Designing an antibody Fv against ClpS

The target is the ATP-dependent Clp protease adapter protein ClpS: MHAPSEIRLTFNQDRPQSNEDDGSGLAVQEAKPILQAPPMYKVVLFNDDYTPMDFVVEVLETFFSLNRELATKIMLTVHTEGRAVCGLFTRDIAETKAMQVNQYARESQHPLLCEIEKDG

The starting Fv, numbered sequentially along each chain: VH: QVQLVQSGAEVKETGESLNISCKVSGNSFRVNFVSWVRQMPGNGLEWMGRINLRVSVQNYRPSFQGHVTISADKSTSTAYLQWRSLKASDTAMYYCARIHGLPPKKSSSSQDRDIWGQGTMVTVSS VL: EIVMTQSPLTLPVTPGAPASISCRSSQSLVIDEDIYFLDWYLQKPGQSPQLLIYLADNRFSGVPDRFSGSGSGTDFTLKISRVEAEDVGVYYCMQNLVDYDFGQGTRLEIK

Predicted structure:
Amino acid sequence: MHAPSEIRLTFNQDRPQSNEDDGSGLAVQEAKPILQAPPMYKVVLFNDDYTPMDFVVEVLETFFSLNRELATKIMLTVHTEGRAVCGLFTRDIAETKAMQVNQYARESQHPLLCEIEKDG
Amino acid sequence: QVQLVQSGAEVKETGESLNISCKVSGNSFRVNFVSWVRQMPGNGLEWMGRINLRVSVQNYRPSFQGHVTISADKSTSTAYLQWRSLKASDTAMYYCARIHGLPPKKSSSSQDRDIWGQGTMVTVSS
Amino acid sequence: EIVMTQSPLTLPVTPGAPASISCRSSQSLVIDEDIYFLDWYLQKPGQSPQLLIYLADNRFSGVPDRFSGSGSGTDFTLKISRVEAEDVGVYYCMQNLVDYDFGQGTRLEIK
Repeated sequence: MHAPSEIRLTFNQDRPQSNEDDGSGLAVQEAKPILQAPPMYKVVLFNDDYTPMDFVVEVLETFFSLNRELATKIMLTVHTEGRAVCGLFTRDIAETKAMQVNQYARESQHPLLCEIEKDG
Repeated sequence: QVQLVQSGAEVKETGESLNISCKVSGNSFRVNFVSWVRQMPGNGLEWMGRINLRVSVQNYRPSFQGHVTISADKSTSTAYLQWRSLKASDTAMYYCARIHGLPPKKSSSSQDRDIWGQGTMVTVSS
Repeated sequence: EIVMTQSPLTLPVTPGAPASISCRSSQSLVIDEDIYFLDWYLQKPGQSPQLLIYLADNRFSGVPDRFSGSGSGTDFTLKISRVEAEDVGVYYCMQNLVDYDFGQGTRLEIK
């Protein structure tokens, strides 16, 4: 078996519907068109005058798994540019990250705001 | 007003387990990360790792990973440092700390947050 | 891991004299060309460490103005303009850029 060819199946599973009148099974559908990448979303933090810088670094380390040096650089970007991208995720993950960050900030009594933006 | 209060001194033998604690008292919502720092007798300070008390995410200095366990109880705002089997070389003073190190925020000058516990001396005899 | 090297390791000083402690890091501690992630701590006998200087040259709240920090890149200095008896203890530099690494400590003694 060499590369390019058999796997069409592999799925083996995979051709349209096809109104296949003939009982050709599913052959079918090549899966490739369905494989377009899902839309990605930026998770963005916004600057404010009250949330401590240490807290922003803690958020970045905790919810975005960033090391301290990179978390500090992103925090400084929030401070100097007013906003920074913390990561890029599929929509469901980005929404979850933003919700977790906002809830964590409110429980810590900080006004830090996290939102998502579609990438592209 | 926020303090880190550590459990008392321990005298143990090699092979025993141990769990020492660090409780955040006062406005505990202001302290989420707690570090552990070791000071062996006659030696300097050595950062071991830290934990986020609220979500129990920890980072270790690689040389300590697998040798100690850092954990937390969110409901009591308490961090723990744990050994499954103590060695004589674990004899040291152990501090918990909220280490400051970032630029001051322009409107939060009262947010200087370098806070150290009083230390827990652990003595392990063979 | 960043190696922090202090000198001297023991510093005997006559009361009222100046003192100077050097700290060198194995890699640069700078972000944005002007923020240096180097802190200084004092551990007095029998006490927990206490922060003196953060970000190379900022005195922490309550620290007397006879303490000052300077330096850039990999070379940092703590100075005490006039040493007092209460300044006895061990001084540590600490890098705060990539987690935390302490120097070996400098024990300041009154002669």

All structures and binding outcomes here are computed predictions, untested by experiment.

Round 1. Should I prioritize VH K105V with VL I31W when choosing binders to make?

Prediction: No, modelled binding falls sharply. VH Lys105 in CDR-H3 hydrogen-bonds to the target's Asn47 and Asp48 backbone, while VL Ile31 in CDR-L1 rests against ClpS Thr72, Lys73 and Leu76. Valine cannot make those bonds and tryptophan may be too bulky, but the variant has no reliable pose to check.

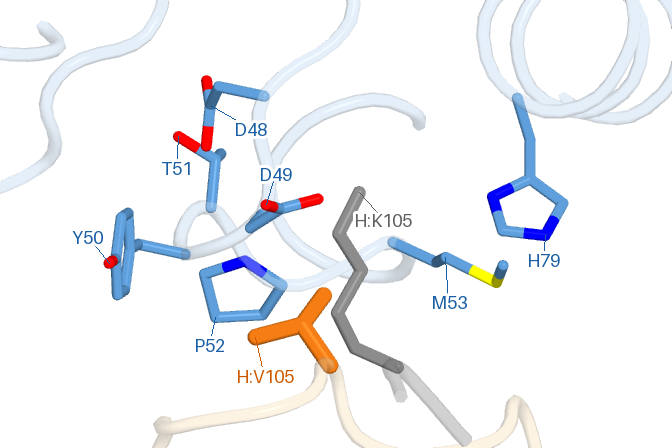
VH K105V near target Asp48, Asp49 and Met53, with the old side chain gray, the new one orange and target residues blue. Each close-up shows one of several predicted models, with close polar atoms joined by dashes; only those that persist from model to model count as bonds in the text.

Round 2. Do VH F29S and VL L97A bring about stronger binding than the best design so far?

Prediction: No, computed binding weakens. VH Ser29 in CDR-H1 keeps the phenylalanine's contact with target Gln109 and adds a hydrogen bond. In CDR-L3, however, VL Ala97 only grazes target Glu69, where leucine packed. VH Lys106 also loses its salt bridge to target Asp49.

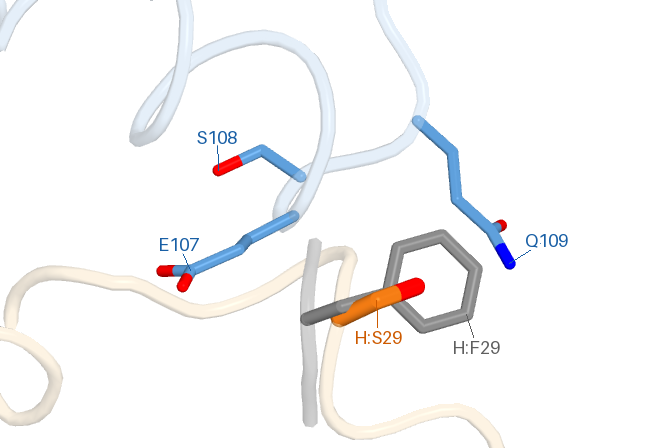
VH F29S beside target Glu107, Ser108 and Gln109.

Round 3. Are VL F37G and VL D99W expected to increase affinity?

Prediction: No, a large decrease is expected. Glycine removes the CDR-L1 ring lying against target Thr72. VL Trp99 relieves a like-charge pairing with target Glu61 but finds no lasting contact. Lost packing may outweigh that relief.

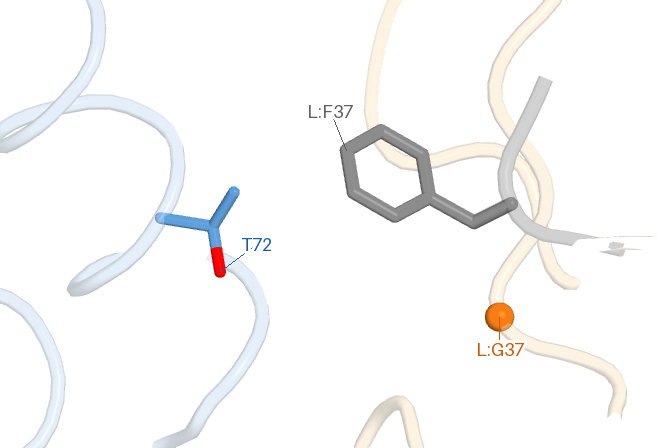
VL F37G beside target Thr72.

Round 4. Should I prioritize VH F33G with VL F37Q?

Prediction: No, modelled binding falls. VH Phe33 packs against ClpS Glu58 and VL Phe37 against ClpS Thr72, and their replacements hardly reach either residue. The rings probably cover these helical surfaces better than glycine or a flexible amide can.

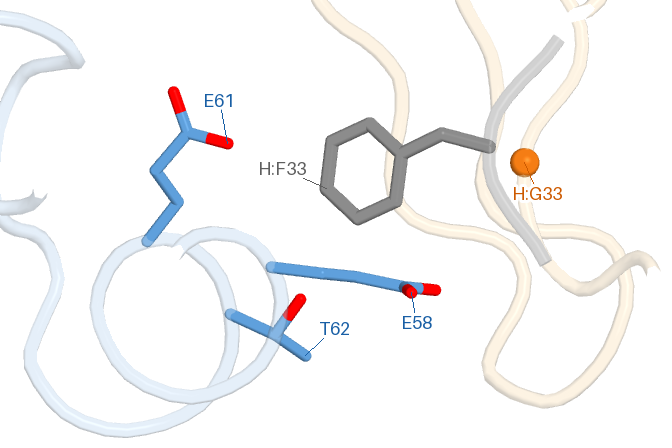
VH F33G facing target Glu58, Glu61 and Thr62.

Round 5. Do VH G101D and VH P103V bring about stronger binding?

Prediction: No, computed binding is much weaker. In CDR-H3, VH Gly101 skims target Asp54 and VH Pro103 sits against target Met53. Aspartate could be repelled by Asp54, and losing proline could loosen the loop, though no dependable pose emerges to support either idea.

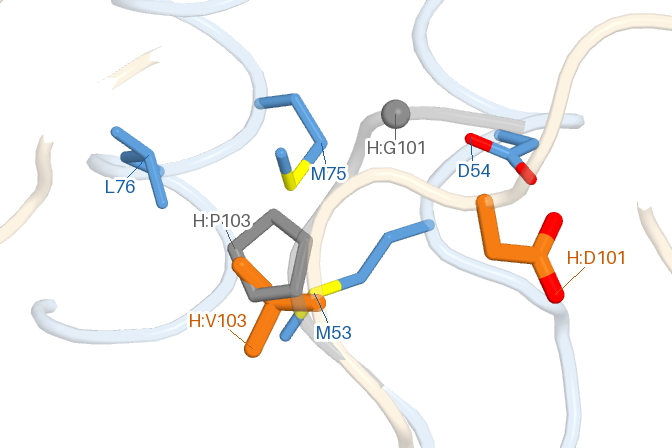
VH G101D and P103V laid onto the earlier design's pose, near target Met53 and Asp54.

Round 6. Are VH K105N and VL F37Q expected to increase affinity?

Prediction: No, a decrease is expected. VH Asn105 trades lysine's broad contacts with ClpS Asn47, Asp48, Asp49, Thr51 and Met53 for a hydrogen bond to the Thr51 backbone. Lysine's length and charge plausibly suit this acidic stretch better. VL Gln37 again scarcely meets target Thr72.

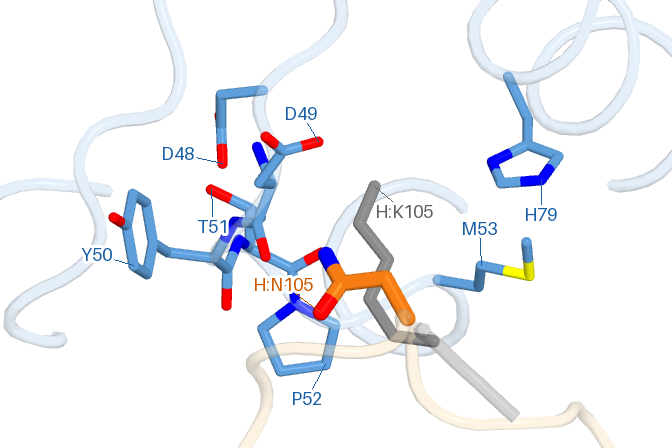
VH K105N near target Asp48, Asp49, Thr51 and Met53.

Round 7. Should I prioritize VH R54Y with VL L97Y?

Prediction: No, modelled binding drops steeply. VH Arg54 in CDR-H2 lies against target Tyr104, forms a salt bridge with Glu107 and hydrogen-bonds to Ser108. Tyrosine cannot supply that charge, and VL Tyr97 adds bulk where leucine met target Glu69. The new pose is too uncertain to interpret.

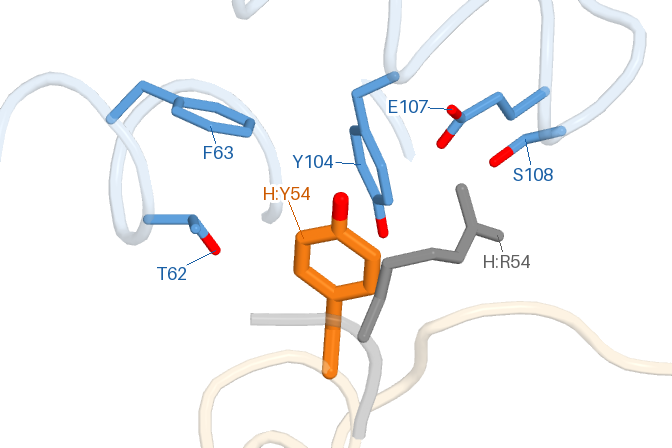
VH R54Y near target Tyr104, Glu107 and Ser108.

Round 8. Do VH N52S and VH P103V bring about stronger binding?

Prediction: No, computed binding weakens greatly. VH Asn52 in CDR-H2 hydrogen-bonds to both Thr62 and Tyr104 of ClpS, a span serine may be too short for. As in round 5, a variant carrying P103V has no reliable pose, but that mutation is never tested alone.

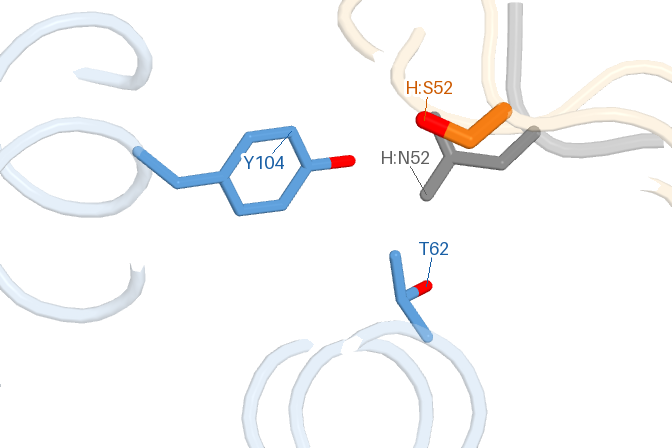
VH N52S beside target Thr62 and Tyr104.

Round 9. Are VH S107G and VL I31V expected to increase affinity?

Prediction: Yes, an increase is expected. VH Gly107 gives up serine's hydrogen bond to the target's Asp49 backbone, but neighboring VH Lys106 gains one, and the VH Leu102 backbone bonds to target Asp54. Glycine may let CDR-H3 settle differently. The smaller VL Val31 leaves target Thr72 but stays against Lys73 and Leu76. Either mutation could be responsible, and both are carried forward.

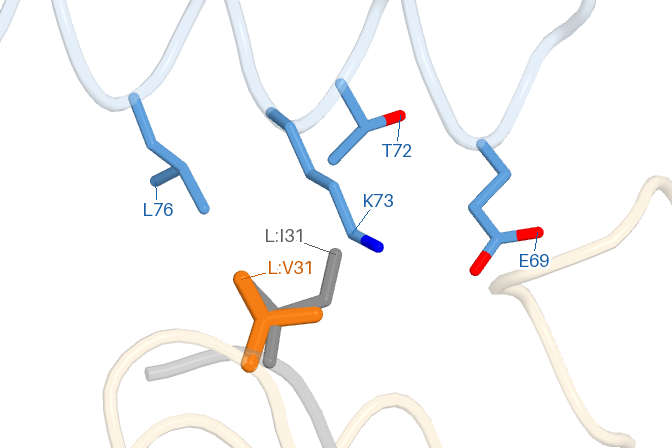
VL I31V beside target Thr72, Lys73 and Leu76.

Round 10. Should I prioritize VH R54F with VH L102R?

Prediction: No, modelled binding falls far below the best design so far. VH Phe54 lacks arginine's hydrogen bonds to target Tyr104 and Ser108. VH Arg102 makes no stable contact, whereas leucine packed against target Met53 and Asp54. The pose moves, and VH Lys105 loses its bonds to target Asn47 and Asp48.

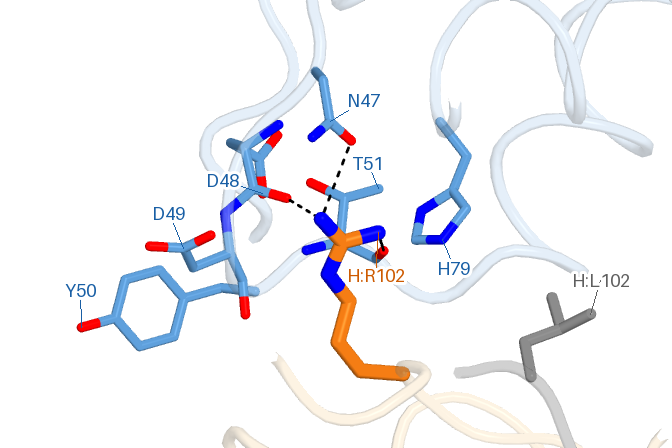
VH L102R, with the old binder laid onto the new pose, near target Asn47, Asp48 and Asp49.

Round 11. Do VH F29M and VH L102I bring about stronger binding?

Prediction: No, computed binding is far weaker. VH Met29 packs against target Glu107, as phenylalanine does by now. VH Ile102 keeps target Met53 and reaches Met75, but loses the packing and backbone bond at Asp54. Branching near the backbone may disturb the loop. VH Arg54 also loses its hydrogen bonds.

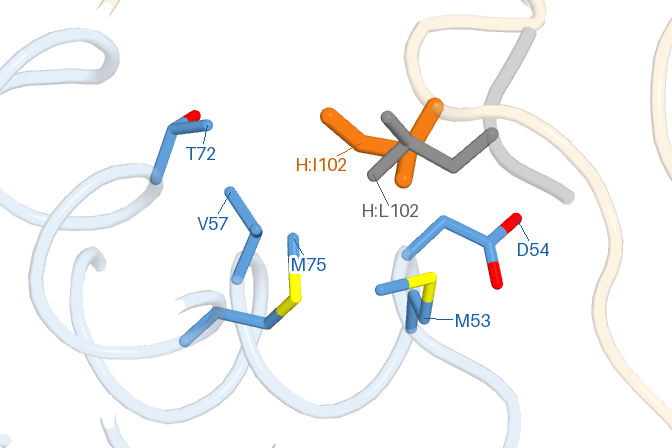
VH L102I among target Met53, Asp54 and Met75.

Round 12. Are VH N32P and VL V98D expected to increase affinity?

Prediction: Yes, an increase is expected. VH Pro32 exchanges asparagine's hydrogen bonds to target Glu58 and Tyr104 for packing on Glu58, and may stiffen CDR-H1. VL Asp98 hydrogen-bonds to Asn67 in a target loop, whereas valine leaned on Glu69. The pose shifts, bringing VH Val55 against target Phe63 and taking VH Leu102 off Met53. The credit cannot be divided, and both mutations are carried forward.

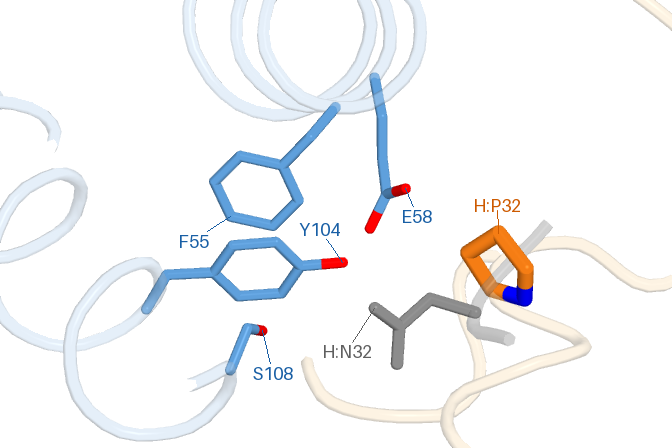
VH N32P near target Glu58 and Tyr104.

Round 13. Should I prioritize VH P103R with VL Y100V?

Prediction: No, modelled binding falls. VH Pro103 now only brushes target Met53 and Asp54, and arginine finds no steady partner. VL Val100 has no hydroxyl to keep tyrosine's hydrogen bond to target Arg68. The salt bridge between VH Arg50 and target Glu61 also disappears.

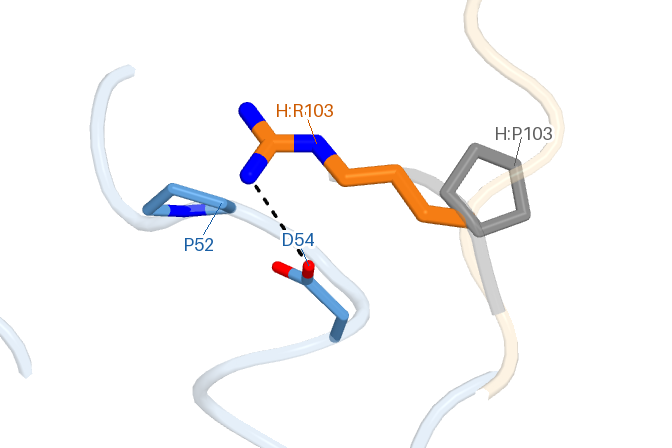
VH P103R near target Pro52 and Asp54.

Round 14. Do VH N52Y and VL N96W bring about stronger binding?

Prediction: No, computed binding weakens sharply. VH Tyr52 reaches target Glu58 and Glu61 but abandons asparagine's bonds to Thr62 and Tyr104. VL Trp96 keeps the backbone bond to target Arg68. The larger side chains may force the accompanying change of pose, which pulls VH Val55 off target Phe63.

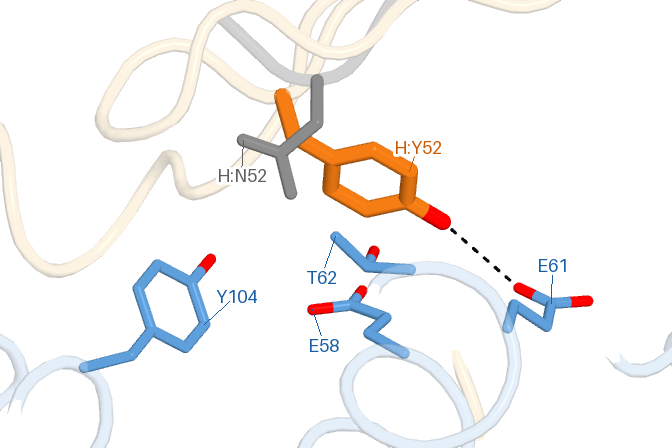
VH N52Y among target Glu58, Glu61, Thr62 and Tyr104.

Round 15. Are VH R50K and VL L97T expected to increase affinity?

Prediction: No, a large decrease is expected. Like arginine, VH Lys50 pairs with target Glu61 and sits near the like-charged Arg68. VL Thr97 retains the backbone bonds to target Arg68 and Glu69, losing only leucine's packing on Glu69. Such small contact changes do not explain so large a drop.

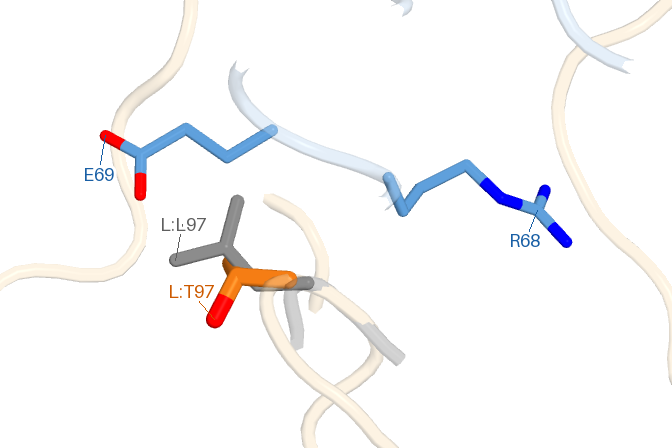
VL L97T beside target Arg68 and Glu69.

Round 16. Should I prioritize VH F33L with VL L97F?

Prediction: No, modelled binding declines. VL Phe97 preserves leucine's contacts, but VH Leu33 only skims target Glu58, where phenylalanine packed, and VH Arg50 loses its salt bridge to target Glu61. Together with round 4, this suggests that VH position 33 benefits from a ring.

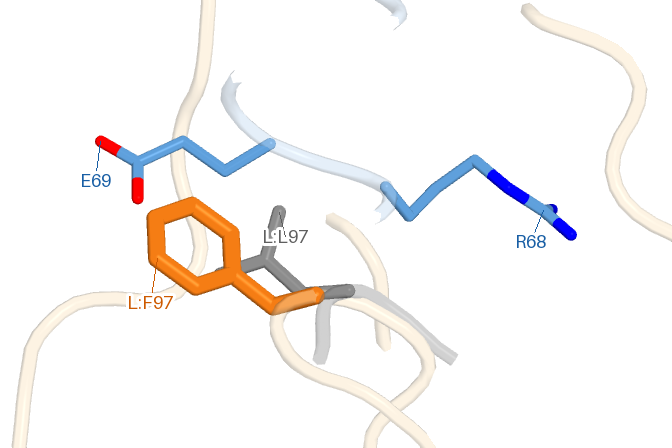
VL L97F beside target Arg68 and Glu69.

Round 17. Do VH R30T and VL L97S bring about stronger binding?

Prediction: No, computed binding roughly matches the best design so far. Neither arginine nor threonine at VH position 30 holds on to the target. VL Ser97 keeps the backbone bonds and replaces packing on target Glu69 with a hydrogen bond, perhaps an even trade. Neither mutation is kept.

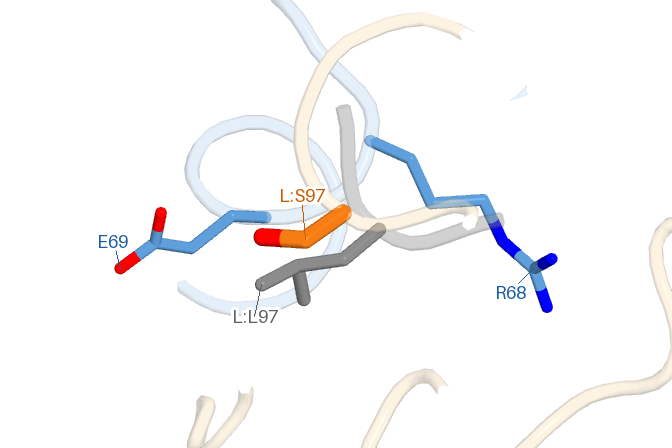
VL L97S beside target Arg68 and Glu69.

The best design overall comes from round 12 and carries VH N32P, VH S107G, VL I31V and VL V98D. It has a confidently modelled interface and is predicted to bind far better than the starting Fv.

Its sequence is: VH: QVQLVQSGAEVKETGESLNISCKVSGNSFRVPFVSWVRQMPGNGLEWMGRINLRVSVQNYRPSFQGHVTISADKSTSTAYLQWRSLKASDTAMYYCARIHGLPPKKGSSSQDRDIWGQGTMVTVSS VL: EIVMTQSPLTLPVTPGAPASISCRSSQSLVVDEDIYFLDWYLQKPGQSPQLLIYLADNRFSGVPDRFSGSGSGTDFTLKISRVEAEDVGVYYCMQNLDDYDFGQGTRLEIK

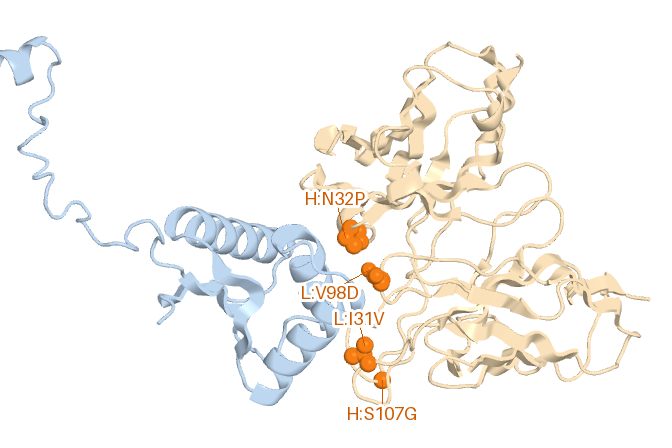
The whole final complex, with the target pale blue, the binder pale orange and side chains that differ from the start as orange spheres.

What does ClpS want from a binder? Because mutations come in pairs, preferences at single positions are inferences. On this mostly helical site, the predictions favor positive charges facing the acidic residues: VH Arg50 at target Glu61, VH Arg54 at Glu107 and VH Arg113 at Asp54. They also favor a compact amide, VH Asn52, bridging target Thr62 and Tyr104. Packing comes from VH Pro32 and Phe33 against target Glu58, VH Val55 against Phe63, and VH Leu102 and VL Phe37 against Thr72, with the small VL Val31 alongside.

Around target Asn67, Arg68 and Glu69, the predictions favor hydrogen bonding from the side chains of VL Asp98 and Tyr100 and the backbone of VL positions 96 and 97. Leucine or serine appears acceptable at VL position 97, though keeping its backbone bonds does not guarantee good predicted binding.

The predictions argue against removing the rings at VH 33 and VL 37, putting aromatics at VH 52 or 54, and replacing VH Leu102, Pro103 or Lys105, although glycine at VH 107 is compatible with a gain. Even conservative swaps deserve caution, since the pairs containing VH R50K and VH L102I both fare far worse in the models.